# Fitting an antibody to a DUF2268 domain

The surface this antibody Fv covers is mostly helical, with exposed hydrophobic side chains bordered by charged residues and loops. It belongs to a DUF2268 domain-containing protein from Thermoproteota.

Target sequence: MKCNIDVGVAFKVVSLILDCKTEEALGLLSCYYAVEPPSLEVGRPKGIGKALAVYVAPKKTIYLTRGEYMNNPFIILHEYYHHLRTFIGKHRGTERYAEKFALCIISKYLEAKEWAQIKV

Starting binder: VH: EVQLVQSGAEVKKPGESLKISCKGSGYDFELAILGWVRQMPGKGLEWMGYILPIFSFTRYSEKFKVQVTISADKSISTAYLQWSSLKASDTAMYYCARWNIMGVNFELEDVWGQGTLVTVSS VL: DIVMTQTPLSLSVTPGQPASISCRSSQSVTMKPGFSQLHWYLQKPGQSPQLLIYEASNRDSGVPDRFSGSGSGTDFTLKISRVEAEDVGVYYCMQDFDFLITFGQGTKVEIK

Computed backbone of the complex, before any changes:
Amino acid sequence: MKCNIDVGVAFKVVSLILDCKTEEALGLLSCYYAVEPPSLEVGRPKGIGKALAVYVAPKKTIYLTRGEYMNNPFIILHEYYHHLRTFIGKHRGTERYAEKFALCIISKYLEAKEWAQIKV
Amino acid sequence: EVQLVQSGAEVKKPGESLKISCKGSGYDFELAILGWVRQMPGKGLEWMGYILPIFSFTRYSEKFKVQVTISADKSISTAYLQWSSLKASDTAMYYCARWNIMGVNFELEDVWGQGTLVTVSS
Amino acid sequence: DIVMTQTPLSLSVTPGQPASISCRSSQSVTMKPGFSQLHWYLQKPGQSPQLLIYEASNRDSGVPDRFSGSGSGTDFTLKISRVEAEDVGVYYCMQDFDFLITFGQGTKVEIK
């Protein structure tokens, strides 16, 4: 299972999410994938149940049930995958693939972080 | 029920190799970060490193990065901690743990293994 | 690495009296107020560590409400409002900010 995202992009995206600049992060990631960025809102749309977040495709919006999830890279990138796959063909749209996508980007961020510390 | 079950206690001599195991059950093993913690006799907890099994990504504490190898076999949901040459100072209790680090895998609870006592003596 | 410093390292408490443990990090572990990557563990004698408080102030399931956590940035506190015999053990703070993990040195809590 290959993780193909550019390390520099992954580093910037996760860094921005952790620095409370999540809308900027999603813009960068959307530019990388050549798609329109999703909207991001705090709220509980109907049918969300116990989920911490959901992507609502007709509104192209990620809904977070709590404001503190705004800076959680796993939650944000998981929901972003559901946005991204509305533009990508044959890929499976399961929660397992959304988790793999988020973990891929986070792992690339960690690789880049380790290299930056070695240079210093 | 989520469980981490560790291999049994080990008594070894300096210079010998050792590989101890931590088997996870009740969750999707490859998608959760699993870490190792050392506790020397009478001492505190020390983080050694962790693995994200799906990408074989490992991160080590600086203290341990040349001392041990962390690996996993996803097909049997098992992580490993390995020494190529044990020292007497490696005598300790070793715990594996599944943590929800930085909210990765939100909805995961902390789970700790029972510990593996490693004794290294002449 | 972020260094976690606990004070005191040892605490002897009369049953029913309060106890307070401080944890200081060498750099901020707080993303925003109320969202700190600082956790408290208790290791009872002969047991694996167990989570008490996550994200500075949230009690884990089954943890009595006499335990409370507070703080942000670099300064965090665990309080036990009335120490009981079952609270004996070593208390550790732990941070996981930026996916890097460090434990404090531990605070041994004993009953006098």

Every structure and change in binding described here is a computer prediction, with no laboratory measurement behind it. Binder residues carry H: for the heavy chain or L: for the light chain, target residues have no prefix, and numbering is sequential along each chain. Each trial makes one or two swaps in the incumbent, the best design so far.

## The heavy-chain loops

Problem 1. In CDR-H3, H:F106 rests against L52, F74 and I75. What does adding a hydroxyl through H:F106→Y do?

Solution. Predicted affinity rises, and the variant becomes the incumbent. The ring keeps the same partners, while L:K32 gains a salt bridge to D19 elsewhere. Tyrosine may suit a partly exposed site, but its own contacts do not explain the gain.

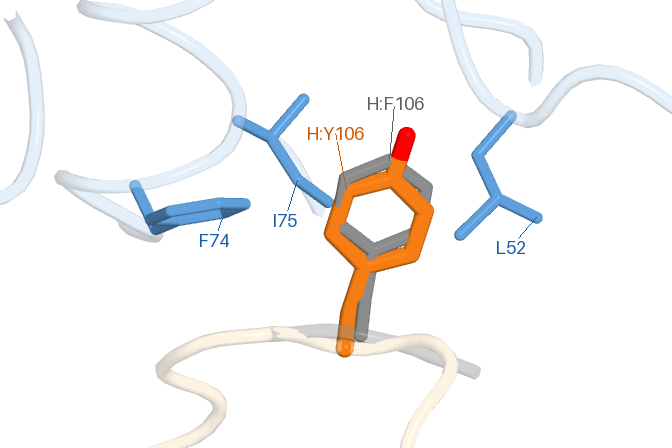
H:F106→Y beside L52, F74 and I75, with the old side chain gray, the new one orange and target residues blue. The close-ups each come from a single predicted structure, whose polar contacts are dashed; the text counts only contacts that most of the models share.

Problem 2. In CDR-H2, H:Y50 grazes L110, and H:F55 lies against C3, L103 and C104. How do H:Y50→R and H:F55→R fare together?

Solution. The pair is predicted to weaken binding greatly, so the incumbent stays. The variant cannot be placed reliably on the target. Positive charges probably suit these nonpolar neighbours poorly, though this trial cannot apportion the blame.

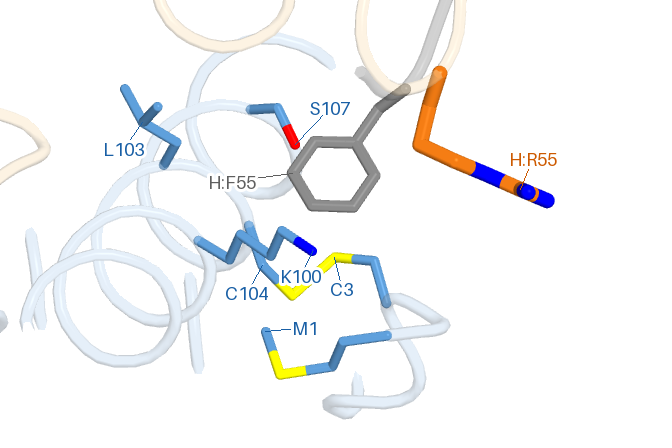
H:F55→R overlaid on the incumbent's pose, near C3, L103 and C104.

Problem 3. H:L31 in CDR-H1 contacts R96, E99 and L103, while H:N105 in CDR-H3 has no consistent partner. What follows from H:L31→T with H:N105→L?

Solution. Predicted affinity falls steeply, and both swaps are dropped. No dependable binding arrangement emerges. The shorter, more polar threonine may fail to cover L103 and the carbon stems of its charged neighbours, but the new leucine could also be responsible.

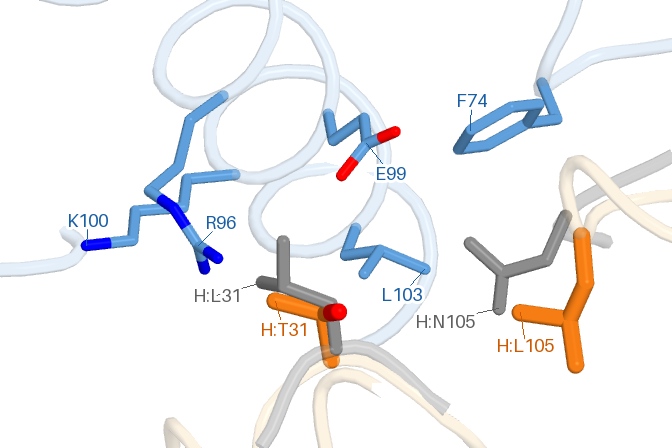
H:L31→T and H:N105→L with F74, R96, E99 and L103.

Problem 4. H:F57 in CDR-H2 lies across S107, L110 and E111. What happens with H:F57→K?

Solution. The variant scores far below the incumbent and is set aside, its position on the target uncertain. Lysine could in principle pair with E111, but it probably cannot replace a broad ring over L110.

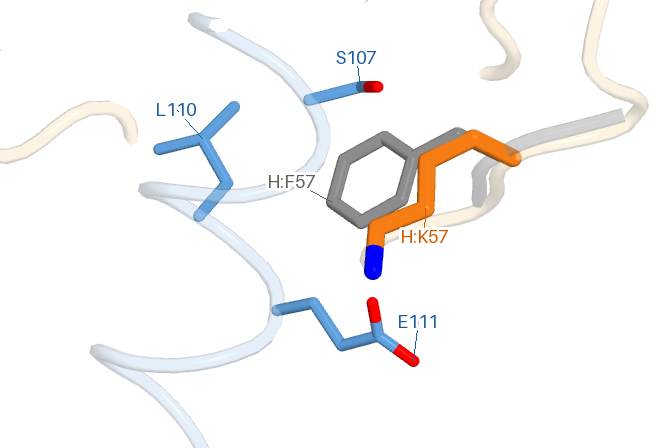
H:F57→K overlaid on the incumbent's pose, near S107, L110 and E111.

Problem 5. H:M102 in CDR-H3 only brushes L18 and N72. What comes of enlarging it through H:M102→W?

Solution. The swap is expected to reduce affinity and is not kept. Tryptophan presses against L18, N72, P73 and F74, but L:K32 trades its D19 salt bridge and N71 hydrogen bond for a bond to the G67 backbone. The bulk may unsettle the neighbouring light-chain loop.

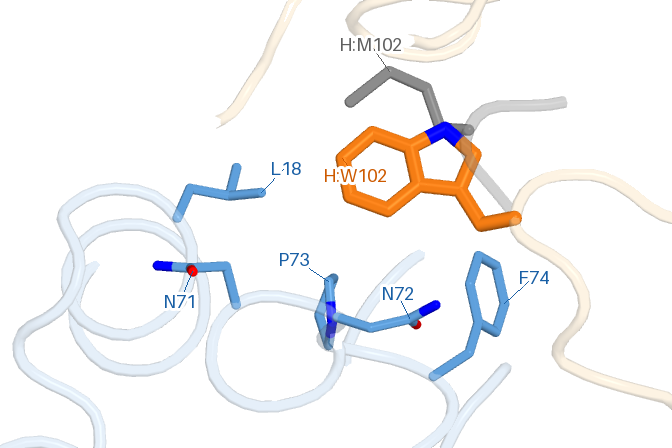
H:M102→W beside L18, N72, P73 and F74.

## Around target residues N71 and L110

Problem 6. H:V104 in CDR-H3 just reaches F74, L103 and I106. L:K32 in CDR-L1 forms a salt bridge with D19 and a backbone hydrogen bond to N71. What do H:V104→L and L:K32→R do?

Solution. Together they are predicted to boost binding, and both join the incumbent. Leucine nestles against P73, F74 and I106, and its backbone bonds to N72. Arginine leaves D19 to lie along E68 and N71, hydrogen-bonding to the E68 backbone and to N71. A salt bridge between H:R59 and E114 is lost. Fuller hydrophobic packing, the new bonds or both could explain the gain.

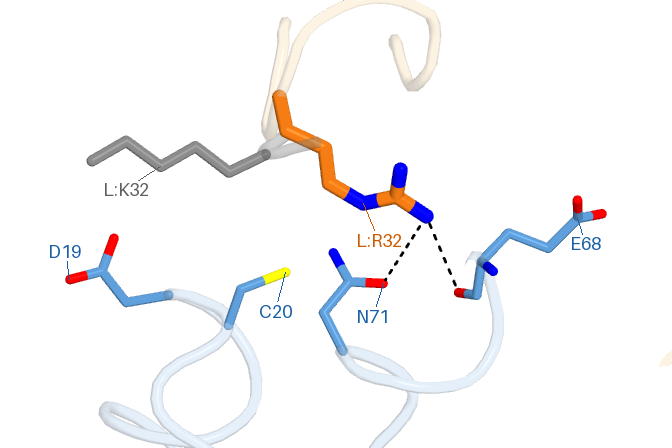
L:K32→R near D19, E68 and N71.

Problem 7. H:I33 in CDR-H1 makes no lasting contact with the target. How does H:I33→F compare?

Solution. It scores above the incumbent and replaces it. The ring reaches L110, and the salt bridge from H:R59 to E114 returns. Phenylalanine probably spans a gap that isoleucine leaves open.

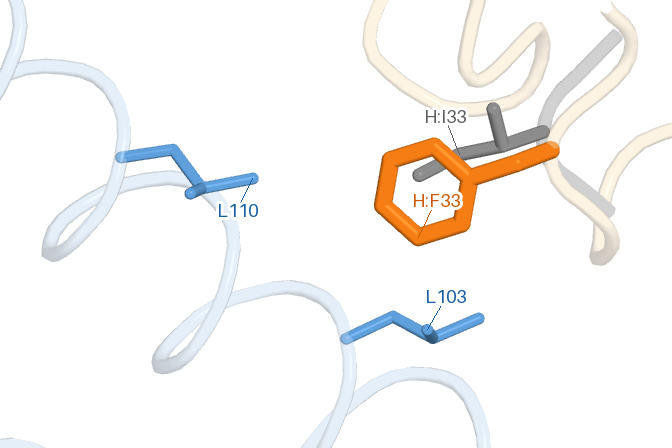
H:I33→F with L103 and L110.

Problem 8. L:P33 in CDR-L1 has no regular target partner. What is the effect of L:P33→N?

Solution. Predicted affinity holds about level, and proline stays. Asparagine meets N71 and L:F35 meets E68, while L:R32 gives up its hydrogen bonds to those residues for a salt bridge with D19. The gains and losses seem to cancel.

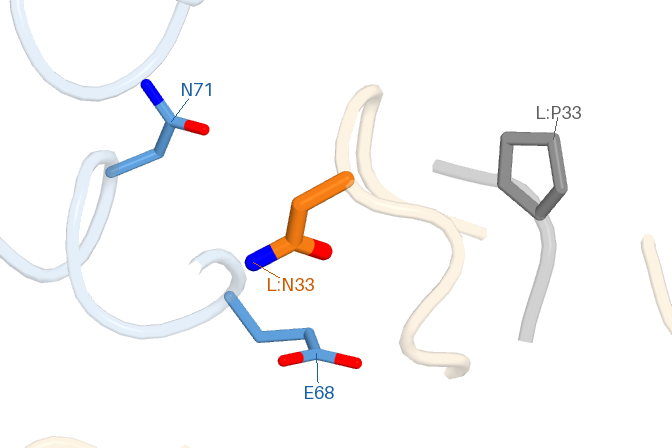
L:P33→N near E68 and N71, with the old binder overlaid on the new pose.

## CDR-H2 along the target helix

Problem 9. H:I54 leans on K100. What results from moving its branch point through H:I54→L?

Solution. The variant scores about even with the incumbent, which remains. Leucine touches both K100 and L103, and K100 gains a salt bridge with H:E30 and contact with H:L31. These additions bring no evident benefit, so either side chain appears adequate.

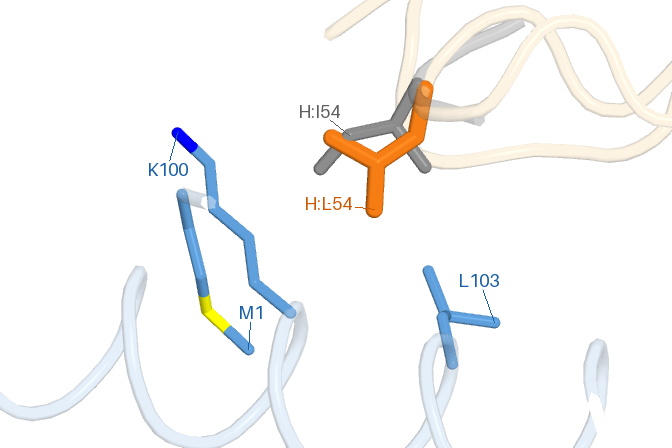
H:I54→L beside K100 and L103.

Problem 10. H:Y50 makes only glancing contact with L110. What does H:Y50→K do on its own?

Solution. It is predicted to diminish binding sharply and is discarded. As in the trial with arginine here, no trustworthy pose results. Tyrosine may support the surrounding loops, or a positive charge may be costly to bury at this spot.

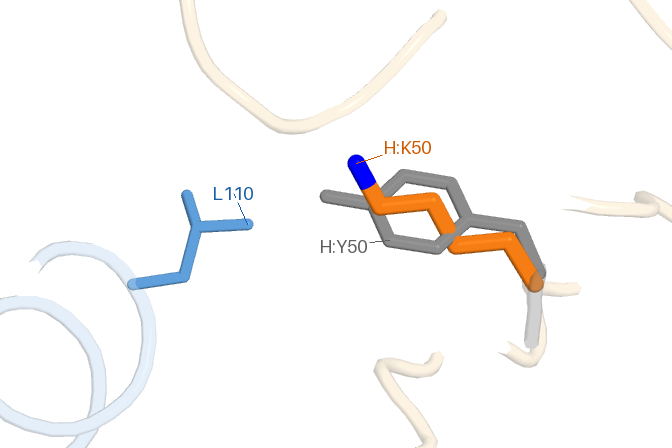
H:Y50→K overlaid on the incumbent's pose, near L110.

Problem 11. H:F55 covers C3, L103 and C104, while L:F35 in CDR-L1 has no stable contact in the incumbent. How do H:F55→W and L:F35→N fare?

Solution. Expected affinity is essentially unchanged, and neither swap is kept. Tryptophan retains the old partners, adds M1, K2 and K100, and hydrogen-bonds to the K100 backbone. The asparagine stays unengaged. Elsewhere H:Y106 gains I75 and H:L104 loses I106. A larger ring seems to offer little, unless the light-chain swap masks a benefit.

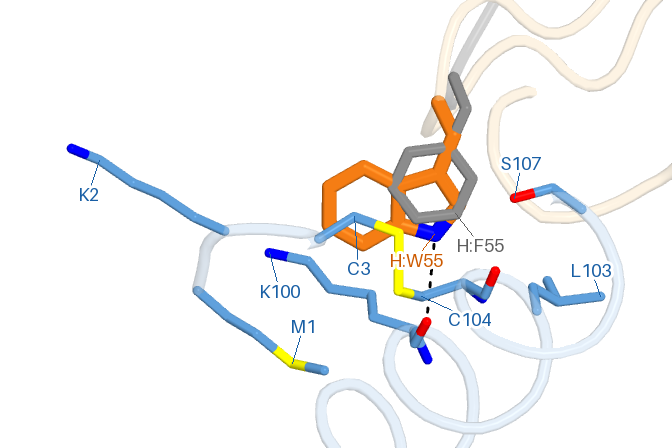
H:F55→W among M1, K2, C3, K100, L103 and C104.

## CDR-L3 and CDR-H1

Problem 12. L:F99 in CDR-L3 sits against I106, Y109 and L110. What happens with L:F99→P?

Solution. Predicted affinity falls, so phenylalanine stays. Proline touches L110 and K113 but misses I106 and Y109. Other contacts shift: H:M102 reaches Y109 and the L:F97 backbone bonds to K113, while H:L104 loses F74 and L:R32 loses E68. Proline probably covers this hydrophobic patch poorly and may also reshape the loop.

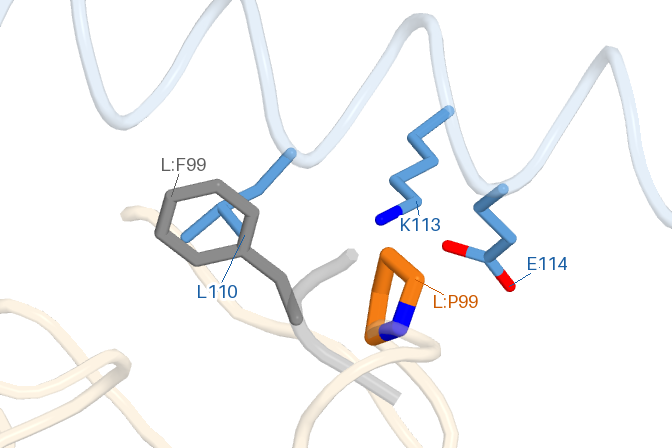
L:F99→P near L110, K113 and E114, with the old binder overlaid on the new pose.

Problem 13. H:E30 in CDR-H1 lies along R96 and forms a salt bridge with it. What does shortening it through H:E30→D do?

Solution. Modelled binding stays much the same, and the incumbent stands. Aspartate keeps the bridge without the packing, and H:R59 loses its bridge to E114. Either acid appears long enough to serve R96.

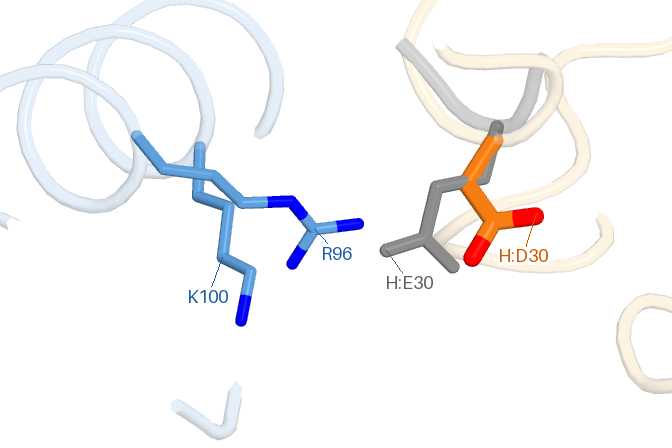
H:E30→D with R96 and K100.

Problem 14. H:F33 rests on L110. How does the larger ring of H:F33→W compare?

Solution. It is predicted to weaken binding and is not adopted. Tryptophan meets L103 and I106 instead of L110, H:L104 loses I106, and the H:G103 backbone loses its hydrogen bond to N72. If isoleucine is too short here, tryptophan seems large enough to crowd CDR-H3.

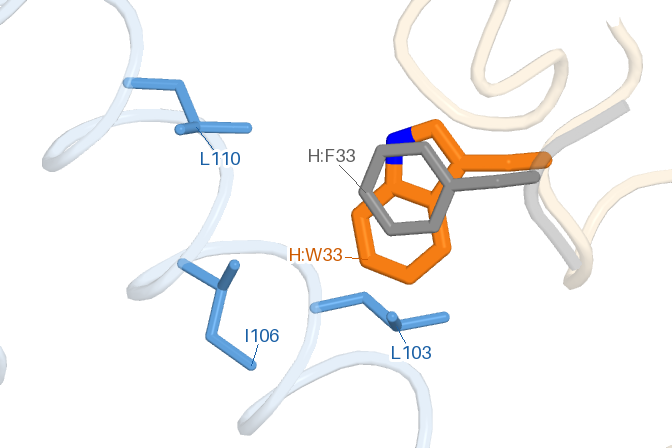
H:F33→W beside L103, I106 and L110.

## The edges of the interface

Problem 15. L:R32 lies against E68 and hydrogen-bonds to its backbone and to N71. What follows from L:R32→Y?

Solution. The variant scores on a par with the incumbent, which keeps arginine. Tyrosine only skims N71, while L:F35 settles against E68. Arginine's bonds appear either dispensable or offset by that contact.

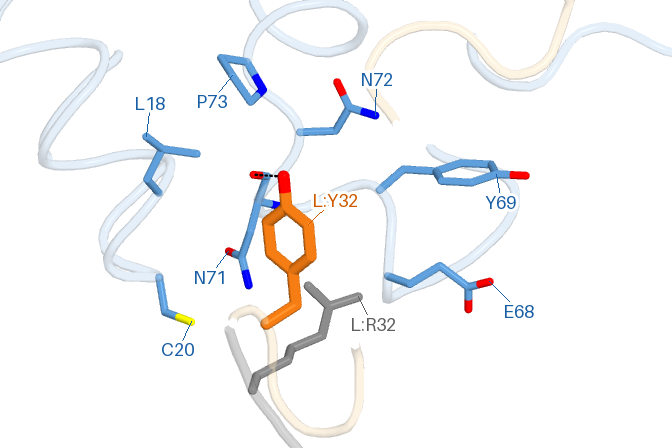
L:R32→Y near E68, Y69 and N71.

Problem 16. In CDR-L1, L:M31 contacts L18, and L:F35 lacks a steady partner. What do L:M31→L and L:F35→E do together?

Solution. They are expected to reduce affinity, and both are dropped. Leucine scarcely reaches L18, and glutamate grazes E68. L:R32 loses its hydrogen bonds and H:L104 loses I106, though H:Y106 gains I75. Looser packing at L18 or repulsion between the glutamates could be the cause.

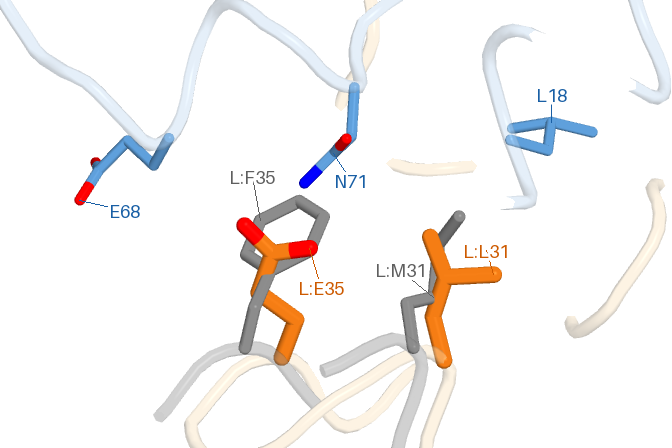
L:M31→L and L:F35→E with L18, E68 and N71.

Problem 17. H:F55 covers C3, L103 and C104, while L:D98 in CDR-L3 has a hydrogen bond to Y109 and a salt bridge to K113. How do H:F55→T and L:D98→N fare?

Solution. Predicted affinity hardly moves, and the incumbent remains. Threonine leaves the old patch to touch and hydrogen-bond with S107, asparagine merely brushes K113, and H:E30 gains a salt bridge to K100. The new polar contacts may compensate, or the old ones may contribute little.

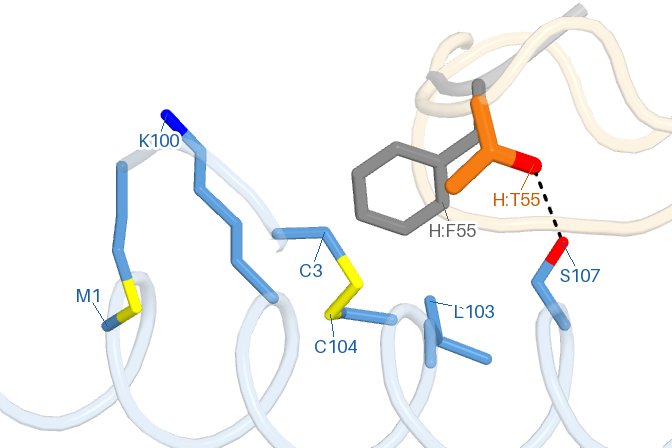
H:F55→T near C3, L103, C104 and S107.

## The whole interface

The best design comes from trial 7 and scores far above the start. It carries H:I33→F, H:V104→L, H:F106→Y and L:K32→R.

Final binder: VH: EVQLVQSGAEVKKPGESLKISCKGSGYDFELAFLGWVRQMPGKGLEWMGYILPIFSFTRYSEKFKVQVTISADKSISTAYLQWSSLKASDTAMYYCARWNIMGLNYELEDVWGQGTLVTVSS VL: DIVMTQTPLSLSVTPGQPASISCRSSQSVTMRPGFSQLHWYLQKPGQSPQLLIYEASNRDSGVPDRFSGSGSGTDFTLKISRVEAEDVGVYYCMQDFDFLITFGQGTKVEIK

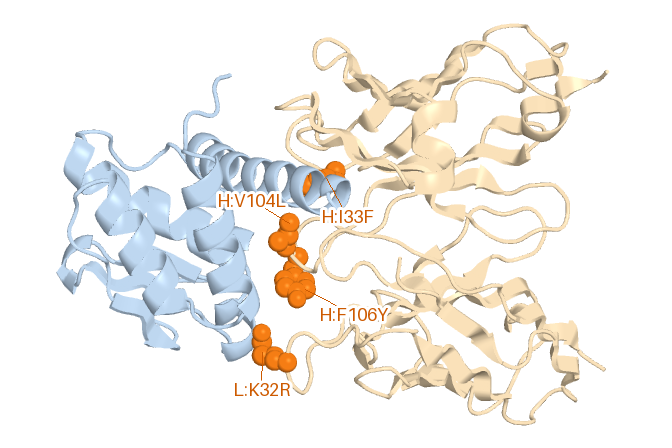
The final complex, with the target pale blue, the binder pale orange and side chains that differ from the start as orange spheres.

The predictions favor hydrophobic cover for the target helix bearing L103, I106 and L110. That means phenylalanine at H:33, H:57 and L:99, probably leucine at H:31, and tyrosine retained at H:50. In CDR-H3 they favor tyrosine at H:106, which ends up against L52 and Y69. Leucine at H:104 covers P73, F74 and I106, though its benefit is seen only together with L:R32.

The edges appear more forgiving. Either acid at H:30 can face R96, H:54 accepts leucine or isoleucine, and L:32 accepts arginine or tyrosine. In paired swaps, H:55 tolerates both tryptophan and threonine.

The predictions disfavor positive charge at H:50 or H:57, tryptophan at H:33 or H:102, proline at L:99, and leucine at L:31 combined with glutamate at L:35. Overall, they favor side chains that fill a hydrophobic gap without displacing their neighbours.